A glutamate with an oppositely charged arginine beside it marked the site on the target, an HTH arsR-type domain-containing protein. The surrounding surface was mostly helical, mixing leucines with polar and charged side chains.

Target sequence: MSSSAAKYDVFQAIADPTRREVLRLLSDKELPISKITDHFPMSRTAVVKHLHILSEANLVSGRKSGREKIYRLHPEPLEELQQWLSYYERFWDNKLSMLKHIVENEE

The binder was a nanobody, numbered here sequentially and not by an antibody scheme.

Starting sequence: DVQLVESGGGLVQPGGSLRLSCAASGILILPLREGWFRQAPGKEREFIGAITAGGGHTWYAYSEKGRFTISRDNSKNTLYLQMNSLRPEDTAVYYCAALVFDLVTMRFGVYWGQGTLVTVSS

A model of the two together, with the target as the first chain:
Amino acid sequence: MSSSAAKYDVFQAIADPTRREVLRLLSDKELPISKITDHFPMSRTAVVKHLHILSEANLVSGRKSGREKIYRLHPEPLEELQQWLSYYERFWDNKLSMLKHIVENEE
Amino acid sequence: DVQLVESGGGLVQPGGSLRLSCAASGILILPLREGWFRQAPGKEREFIGAITAGGGHTWYAYSEKGRFTISRDNSKNTLYLQMNSLRPEDTAVYYCAALVFDLVTMRFGVYWGQGTLVTVSS
């Protein structure tokens, strides 16, 4: 039984480009919601909806700090994506060719 | 920013050993494959070997068979190249590289380190 059956799985949460950009903003530092909102040409309410979706996937969390809500990234759910990608990468998995092929195509 | 940084290069005598390290940074980068390359003066860049991101499978170019070992310390997010029985012809700049999936762009990409010089000489 999945005890953390979040409303959104990680793949659903990152499908939207805005939500991927929110994650990038939080990758280096925590940010107050006002600073997150400043990066987007949308209402604070719209940004809050994106943050909620990310939170339901356990990718971000908010905490109160005075009058501000500060958001931070939780990267642990991204491990599921890494595993998924690694599984399908095997379709191209020739012991020498995958990484070598990329290098040779950069010429 | 994603960076790969090699270290551990230097001068070593023939027959000696050296361990190179490659540290990676970048939280939204999912490494899938990591590898080592080298480039001797006046020669093309040459593949040495690679490892899966989880460390479960390695493979090597035949020319380096038996002398070099690739490993990974997942707790330190560090890739290693152990080089034994070094010869003057192993003198080169050694590079680490990673095939990654970039979550912001949703694209595969290859990242390279700046290189570390290994000189094998008396």

Every statement about binding below traces back to a computed assessment of a computed structure, and nothing was measured. Each variant carried one change to the working design, the best sequence up to that point. At the outset, the model could not place the nanobody reliably on the target.

## Variant 1: position 57

Changing histidine 57 to glutamate left predicted binding about the same. The new CDR2 side chain found no consistent partner on the target, and there was no dependable earlier pose for comparison. The starting sequence remained the working design.

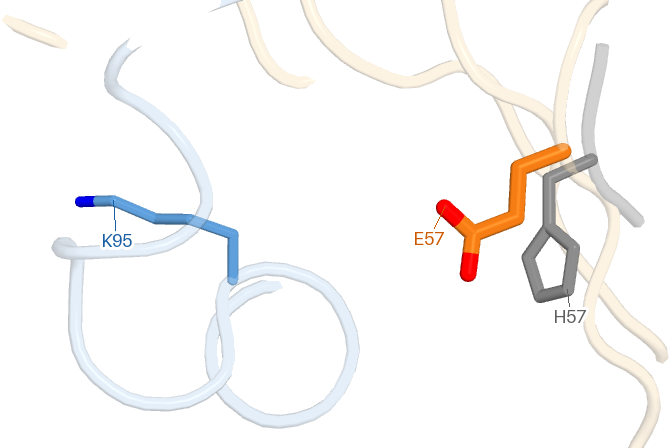
Histidine 57 to glutamate, with the old side chain in gray, the new one in orange and target Lys95 in blue. These views use one predicted model apiece and draw its polar contacts as dashes; the text counts only contacts that most of the models share.

## Variant 2: position 99

With leucine 99 changed to arginine, the modelled interface improved. The nanobody now took a defined pose, in which this CDR3 arginine lay against target Glu89 and formed a salt bridge with it. A polar side chain plausibly suited that acidic neighbourhood better than a hydrocarbon one. Arg99 was carried forward.

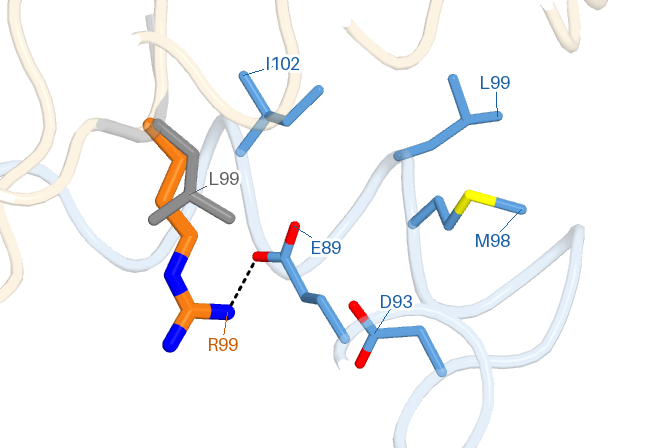
Leucine 99 to arginine, with target Glu89, Asp93, Met98, Leu99 and Ile102.

## Variant 3: position 35

The change of glycine 35 to leucine was favored by the calculation. Glycine had made no lasting contact from this CDR1 position, whereas leucine reached target Leu96 and Leu99, probably burying nonpolar surface. Elsewhere, binder Trp59 met target Leu96, binder Val110 met target Leu99, and binder Asn77 hydrogen-bonded to target Gln82. Leu35 joined the working design.

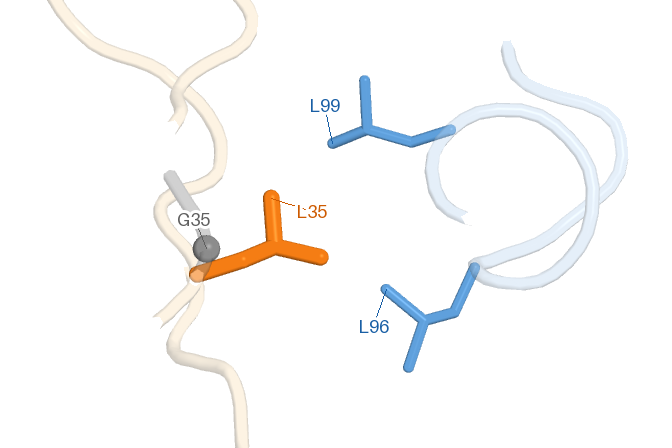
Glycine 35 to leucine, with target Leu96 and Leu99.

## Variant 4: position 54

Changing glycine 54 to valine had little predicted effect. In CDR2, a backbone hydrogen bond to target Ser86 gave way to packing against target Gln82, Gln83 and Ser86, while binder Trp59 and Asn77 lost their contacts. Gains and losses may have cancelled, and glycine was retained.

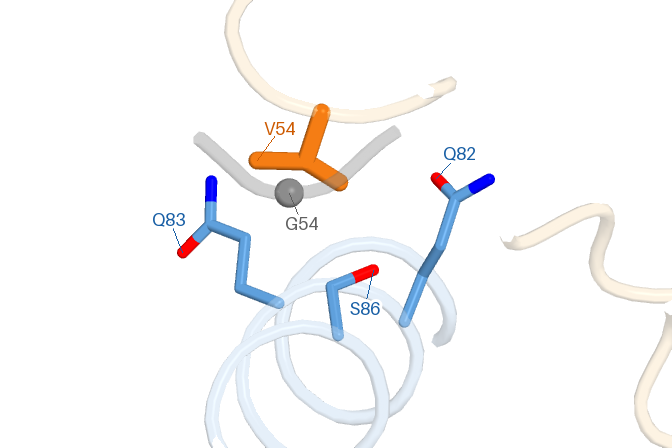
Glycine 54 to valine, with target Gln82, Gln83 and Ser86.

## Variant 5: position 32

When leucine 32 was changed to phenylalanine, the modelled interface deteriorated sharply. The CDR1 leucine had rested on target Leu85 and Glu89. The ring touched both and added Ser86, but the pose shifted, and binder Leu28, Arg33 and Gly54 each lost a contact. The larger side chain apparently fitted only at its neighbours' expense, and leucine stayed.

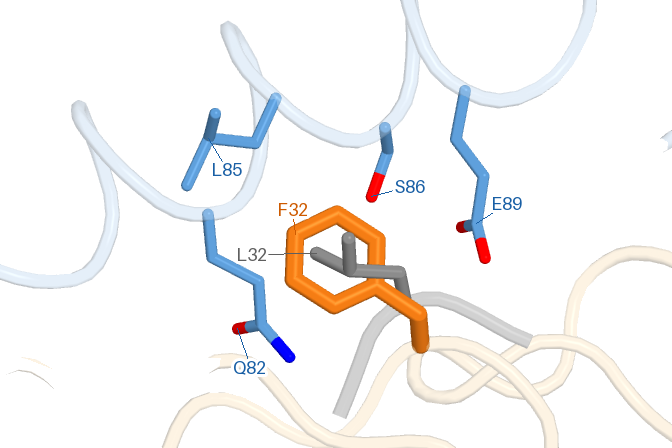
Leucine 32 to phenylalanine, with target Gln82, Leu85, Ser86 and Glu89.

## Variant 6: position 33

Changing arginine 33 to tyrosine made the nanobody far less likely to bind, by the model. This CDR1 arginine had formed a salt bridge with target Glu89 and lain against both that residue and target Leu96. With tyrosine, no reliable pose emerged, suggesting that a neutral ring could not replace the flexible, charged chain. Arg33 was kept.

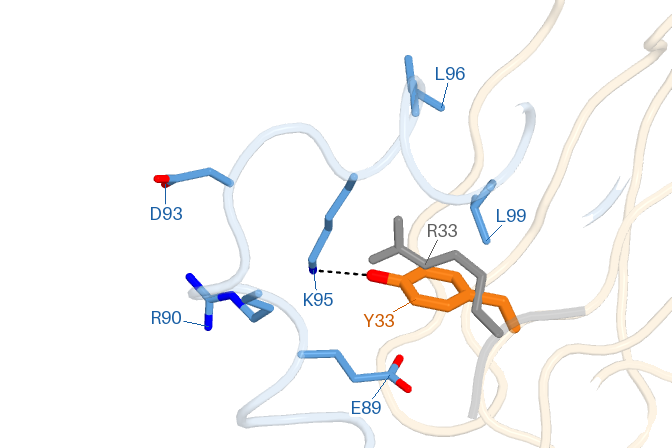
Arginine 33 to tyrosine, with target Glu89, Arg90, Asp93, Lys95, Leu96 and Leu99.

## Variant 7: position 99

Returning arginine 99 to leucine had a negative predicted effect. Leucine settled against target Lys95 and Leu96, but the salt bridge to target Glu89 disappeared, as did contacts made by binder Leu28, Leu32 and Gly54. The preference for arginine over leucine thus held with Leu35 present, and the working design stood.

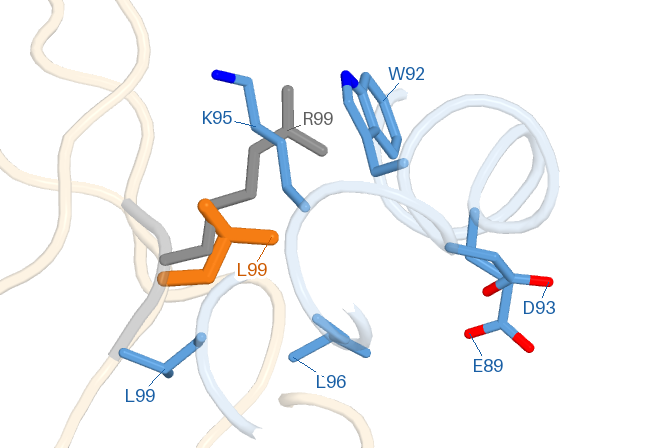
Arginine 99 to leucine, with target Glu89, Trp92, Asp93, Lys95, Leu96 and Leu99.

## Variant 8: position 103

The change of leucine 103 to glutamine was strongly disfavored by the calculation. The CDR3 leucine had touched target Leu78, whereas the glutamine variant could not be placed with confidence. An amide is costly to bury without hydrogen-bond partners, which may explain its poor fit beside this nonpolar residue. The change was dropped.

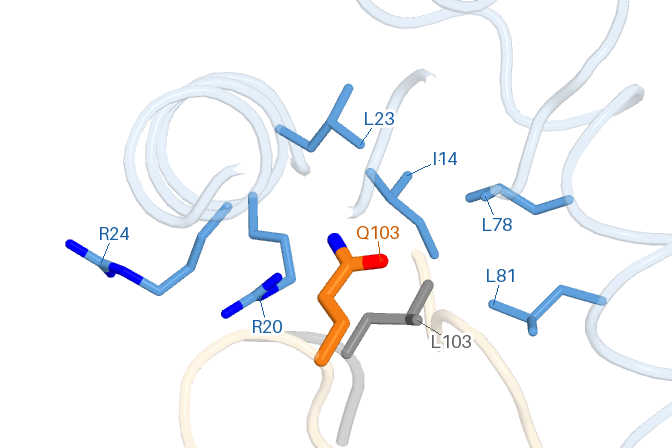
Leucine 103 to glutamine, with target Ile14, Arg20, Leu23, Arg24, Leu78 and Leu81.

## Variant 9: position 27

With isoleucine 27 changed to phenylalanine, the nanobody was predicted to bind worse. Isoleucine had nestled against target Ser27, Leu73 and Pro75 from CDR1, but the ring held no stable contact. Binder Arg33, Phe47 and Trp112 gained contacts while Trp59, Asn77 and Val110 lost theirs, an exchange that apparently did not compensate. Isoleucine remained.

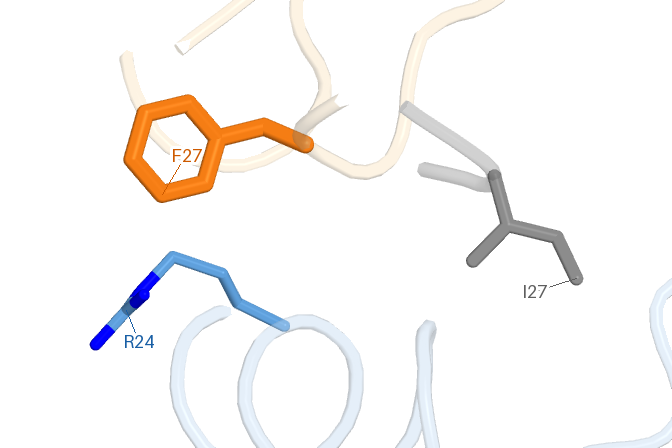
Isoleucine 27 to phenylalanine, with the old binder laid onto the new pose and target Arg24 drawn.

## Variant 10: position 99

Changing arginine 99 to asparagine made no appreciable difference in the calculation. The salt bridge to target Glu89 vanished and asparagine found no regular partner, although binder Val104 gained a backbone hydrogen bond to target Arg20. That bond may have offset the loss, or polarity may have mattered more here than charge. The salt bridge was therefore dispensable in this setting, though the working design kept Arg99.

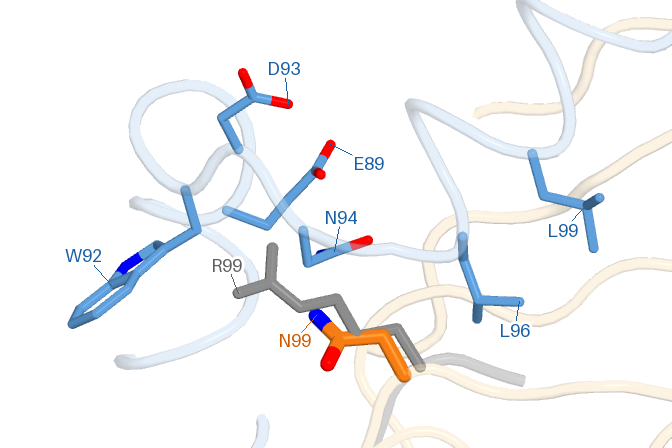
Arginine 99 to asparagine, with target Glu89, Trp92, Asp93, Asn94, Leu96 and Leu99.

## Variant 11: position 103

On changing leucine 103 to isoleucine, the modelled interface improved greatly. The side chain exchanged target Leu78 for Ile14, and the pose shifted. Binder Leu32, Phe47 and Thr52 gained contacts with target Ser86, Asn94 and Glu89, respectively, while binder Leu35, Phe37 and Trp59 left target Leu99, Val103 and Leu96.

The two isomers differ only in where they branch, so shape probably allowed a better seating of the whole nanobody. Ile103 was carried forward.

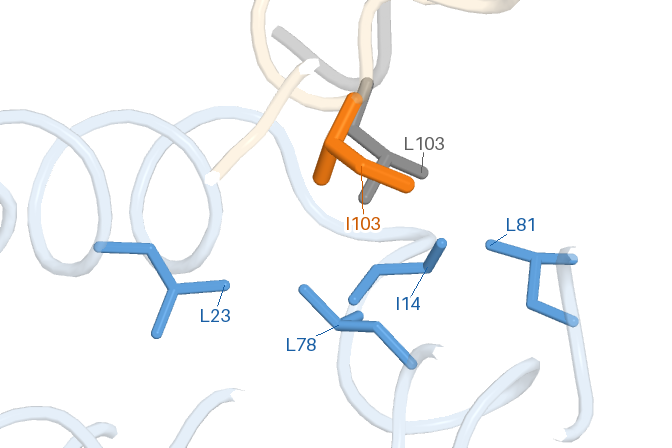
Leucine 103 to isoleucine, with target Ile14, Leu23, Leu78 and Leu81.

## Variant 12: position 101

The predicted effect of changing phenylalanine 101 to histidine was negative. Both CDR3 rings lay against target Leu85, but with histidine the pose moved and binder Leu32, Phe47 and Thr52 lost their newly gained contacts. The smaller, more polar ring may have been a poorer partner for leucine. Phe101 was retained.

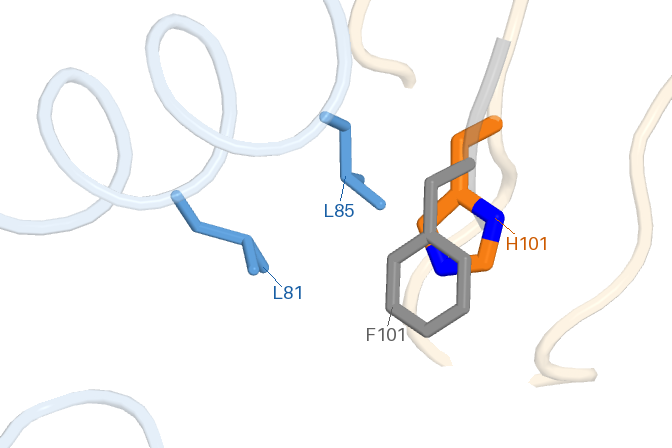
Phenylalanine 101 to histidine, with target Leu81 and Leu85.

## Variant 13: position 35

Shortening leucine 35 to valine made binding less likely, by the model. Leucine by now only grazed target Asn94, and valine made no persistent contact. The pose shifted, giving binder Arg45 a salt bridge to target Glu106 and adding packing by binder Arg33 and Phe37, but removing contacts of binder Phe47 and Thr52. Leucine's slight direct contact hardly explained the result, so its bulk may have supported the pose indirectly. It was kept.

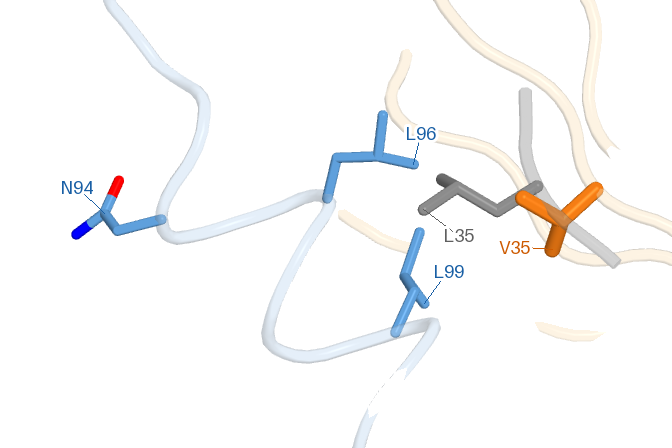
Leucine 35 to valine, with target Asn94, Leu96 and Leu99.

## Variant 14: position 27

Changing isoleucine 27 to phenylalanine, now with Ile103 present, was disfavored by the calculation. This time the ring held on to target Leu73 and Pro75, though not Ser27. Binder Phe37 gained a contact, while Phe47 and Thr52 lost theirs. Similar outcomes in both backgrounds suggested that this patch suited the compact, branched isoleucine, which stayed.

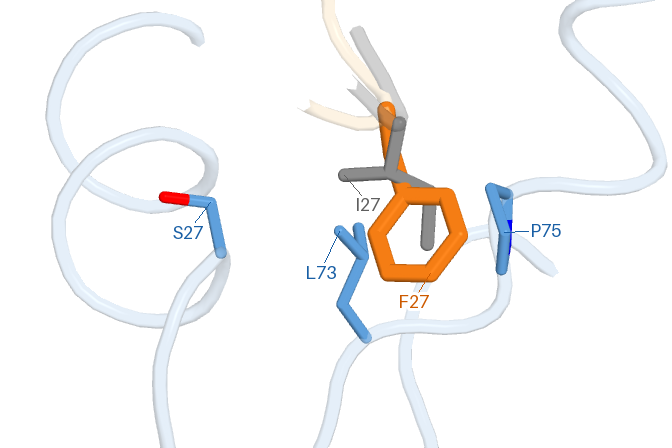
Isoleucine 27 to phenylalanine, with target Ser27, Leu73 and Pro75.

## Variant 15: position 99

When arginine 99 was changed to leucine in the Ile103 design, the modelled interface deteriorated. Packing and a salt bridge with target Glu89 were reduced to glancing contacts with target Glu89 and Leu99. In the shifted pose, binder Arg33, Phe37 and Thr52 gained contacts, but Leu32 and Phe47 lost some. Leucine again seemed ill suited to this polar setting, and arginine remained.

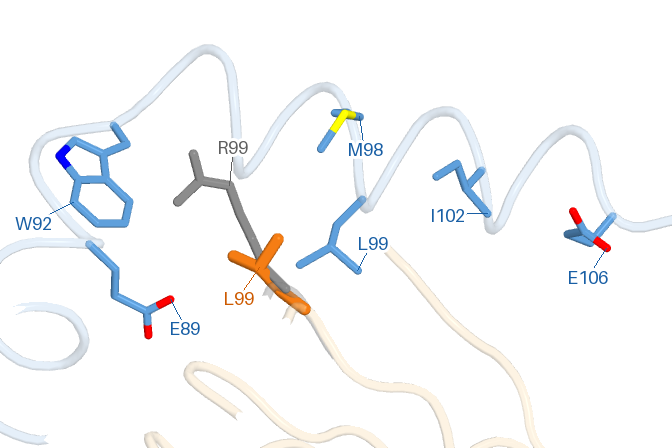
Arginine 99 to leucine, with target Glu89, Trp92, Met98, Leu99, Ile102 and Glu106.

## Variant 16: position 28

After the change of leucine 28 to glutamine, the nanobody was predicted to bind much worse. The CDR1 leucine had fitted against target Leu23, Arg24 and Ser27, whereas glutamine merely brushed the latter two. The pose moved, binder Phe47 traded target Asn94 for Leu99, and binder Leu32 and Thr52 lost contacts. Nonpolar packing here probably helped anchor the loop, and Leu28 was kept.

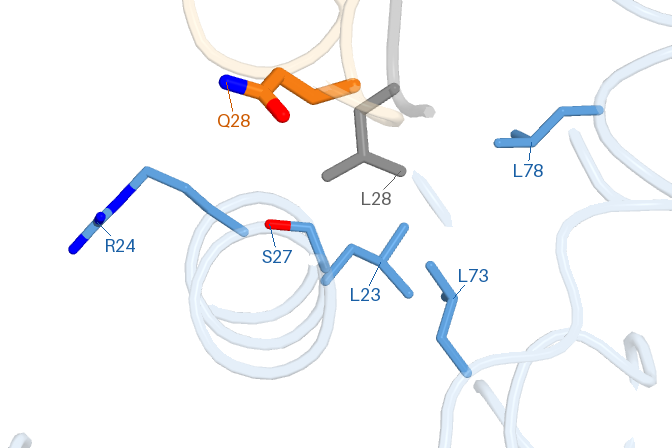
Leucine 28 to glutamine, with target Leu23, Arg24, Ser27, Leu73 and Leu78.

## Variant 17: position 52

Changing threonine 52 to aspartate had a negative predicted effect. The CDR2 threonine had lain against target Glu89 and Arg90. Aspartate formed a salt bridge with Arg90, but binder Arg33 lost its own bridge to target Glu89, among other rearrangements. A carboxylate attracted to one member of this charged pair may have disturbed the other. Threonine stayed.

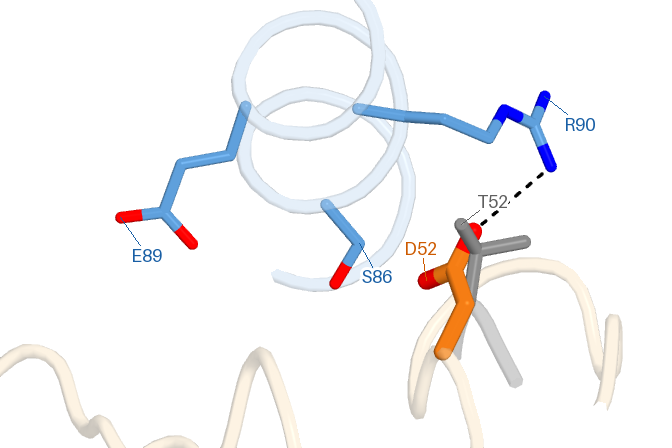
Threonine 52 to aspartate, with target Ser86, Glu89 and Arg90.

## The resulting design

The best design overall was variant 11, which combined leucine 99 to arginine, glycine 35 to leucine and leucine 103 to isoleucine. It was predicted to bind far better than the start, although confidence in its modelled interface was only moderate.

Final sequence: DVQLVESGGGLVQPGGSLRLSCAASGILILPLRELWFRQAPGKEREFIGAITAGGGHTWYAYSEKGRFTISRDNSKNTLYLQMNSLRPEDTAVYYCAARVFDIVTMRFGVYWGQGTLVTVSS

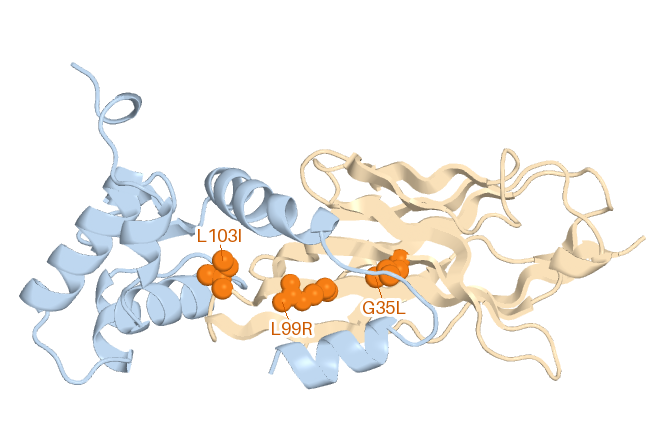
The whole final complex, with the target in pale blue, the binder in pale orange and the side chains that differ from the start as orange spheres.

## What the target asked of a binder

The predictions favored a polar centre with closely fitted nonpolar contacts around it. At the centre, binder Arg33 and Arg99 both paired with target Glu89. Position 33 did not tolerate tyrosine, whereas position 99 accepted asparagine in the one background tested and consistently fared worse with leucine. Beside target Glu89 and Arg90, neutral threonine was preferred to aspartate at binder position 52.

Among the nonpolar contacts, the calculation favored binder Ile103 against target Ile14, binder Leu28 against target Leu23, binder Ile27 against target Leu73 and Pro75, and binder Leu32 and Phe101 against target Leu85. Leucine was also preferred to glycine or valine at binder position 35, despite little direct contact in the final pose.

By the model, the changes to avoid in the binder were polar side chains at 28, 101 and 103, phenylalanine at 27 and 32, and an acid at 52. An added contact or salt bridge did not ensure better predicted binding, particularly when contacts elsewhere were lost with it.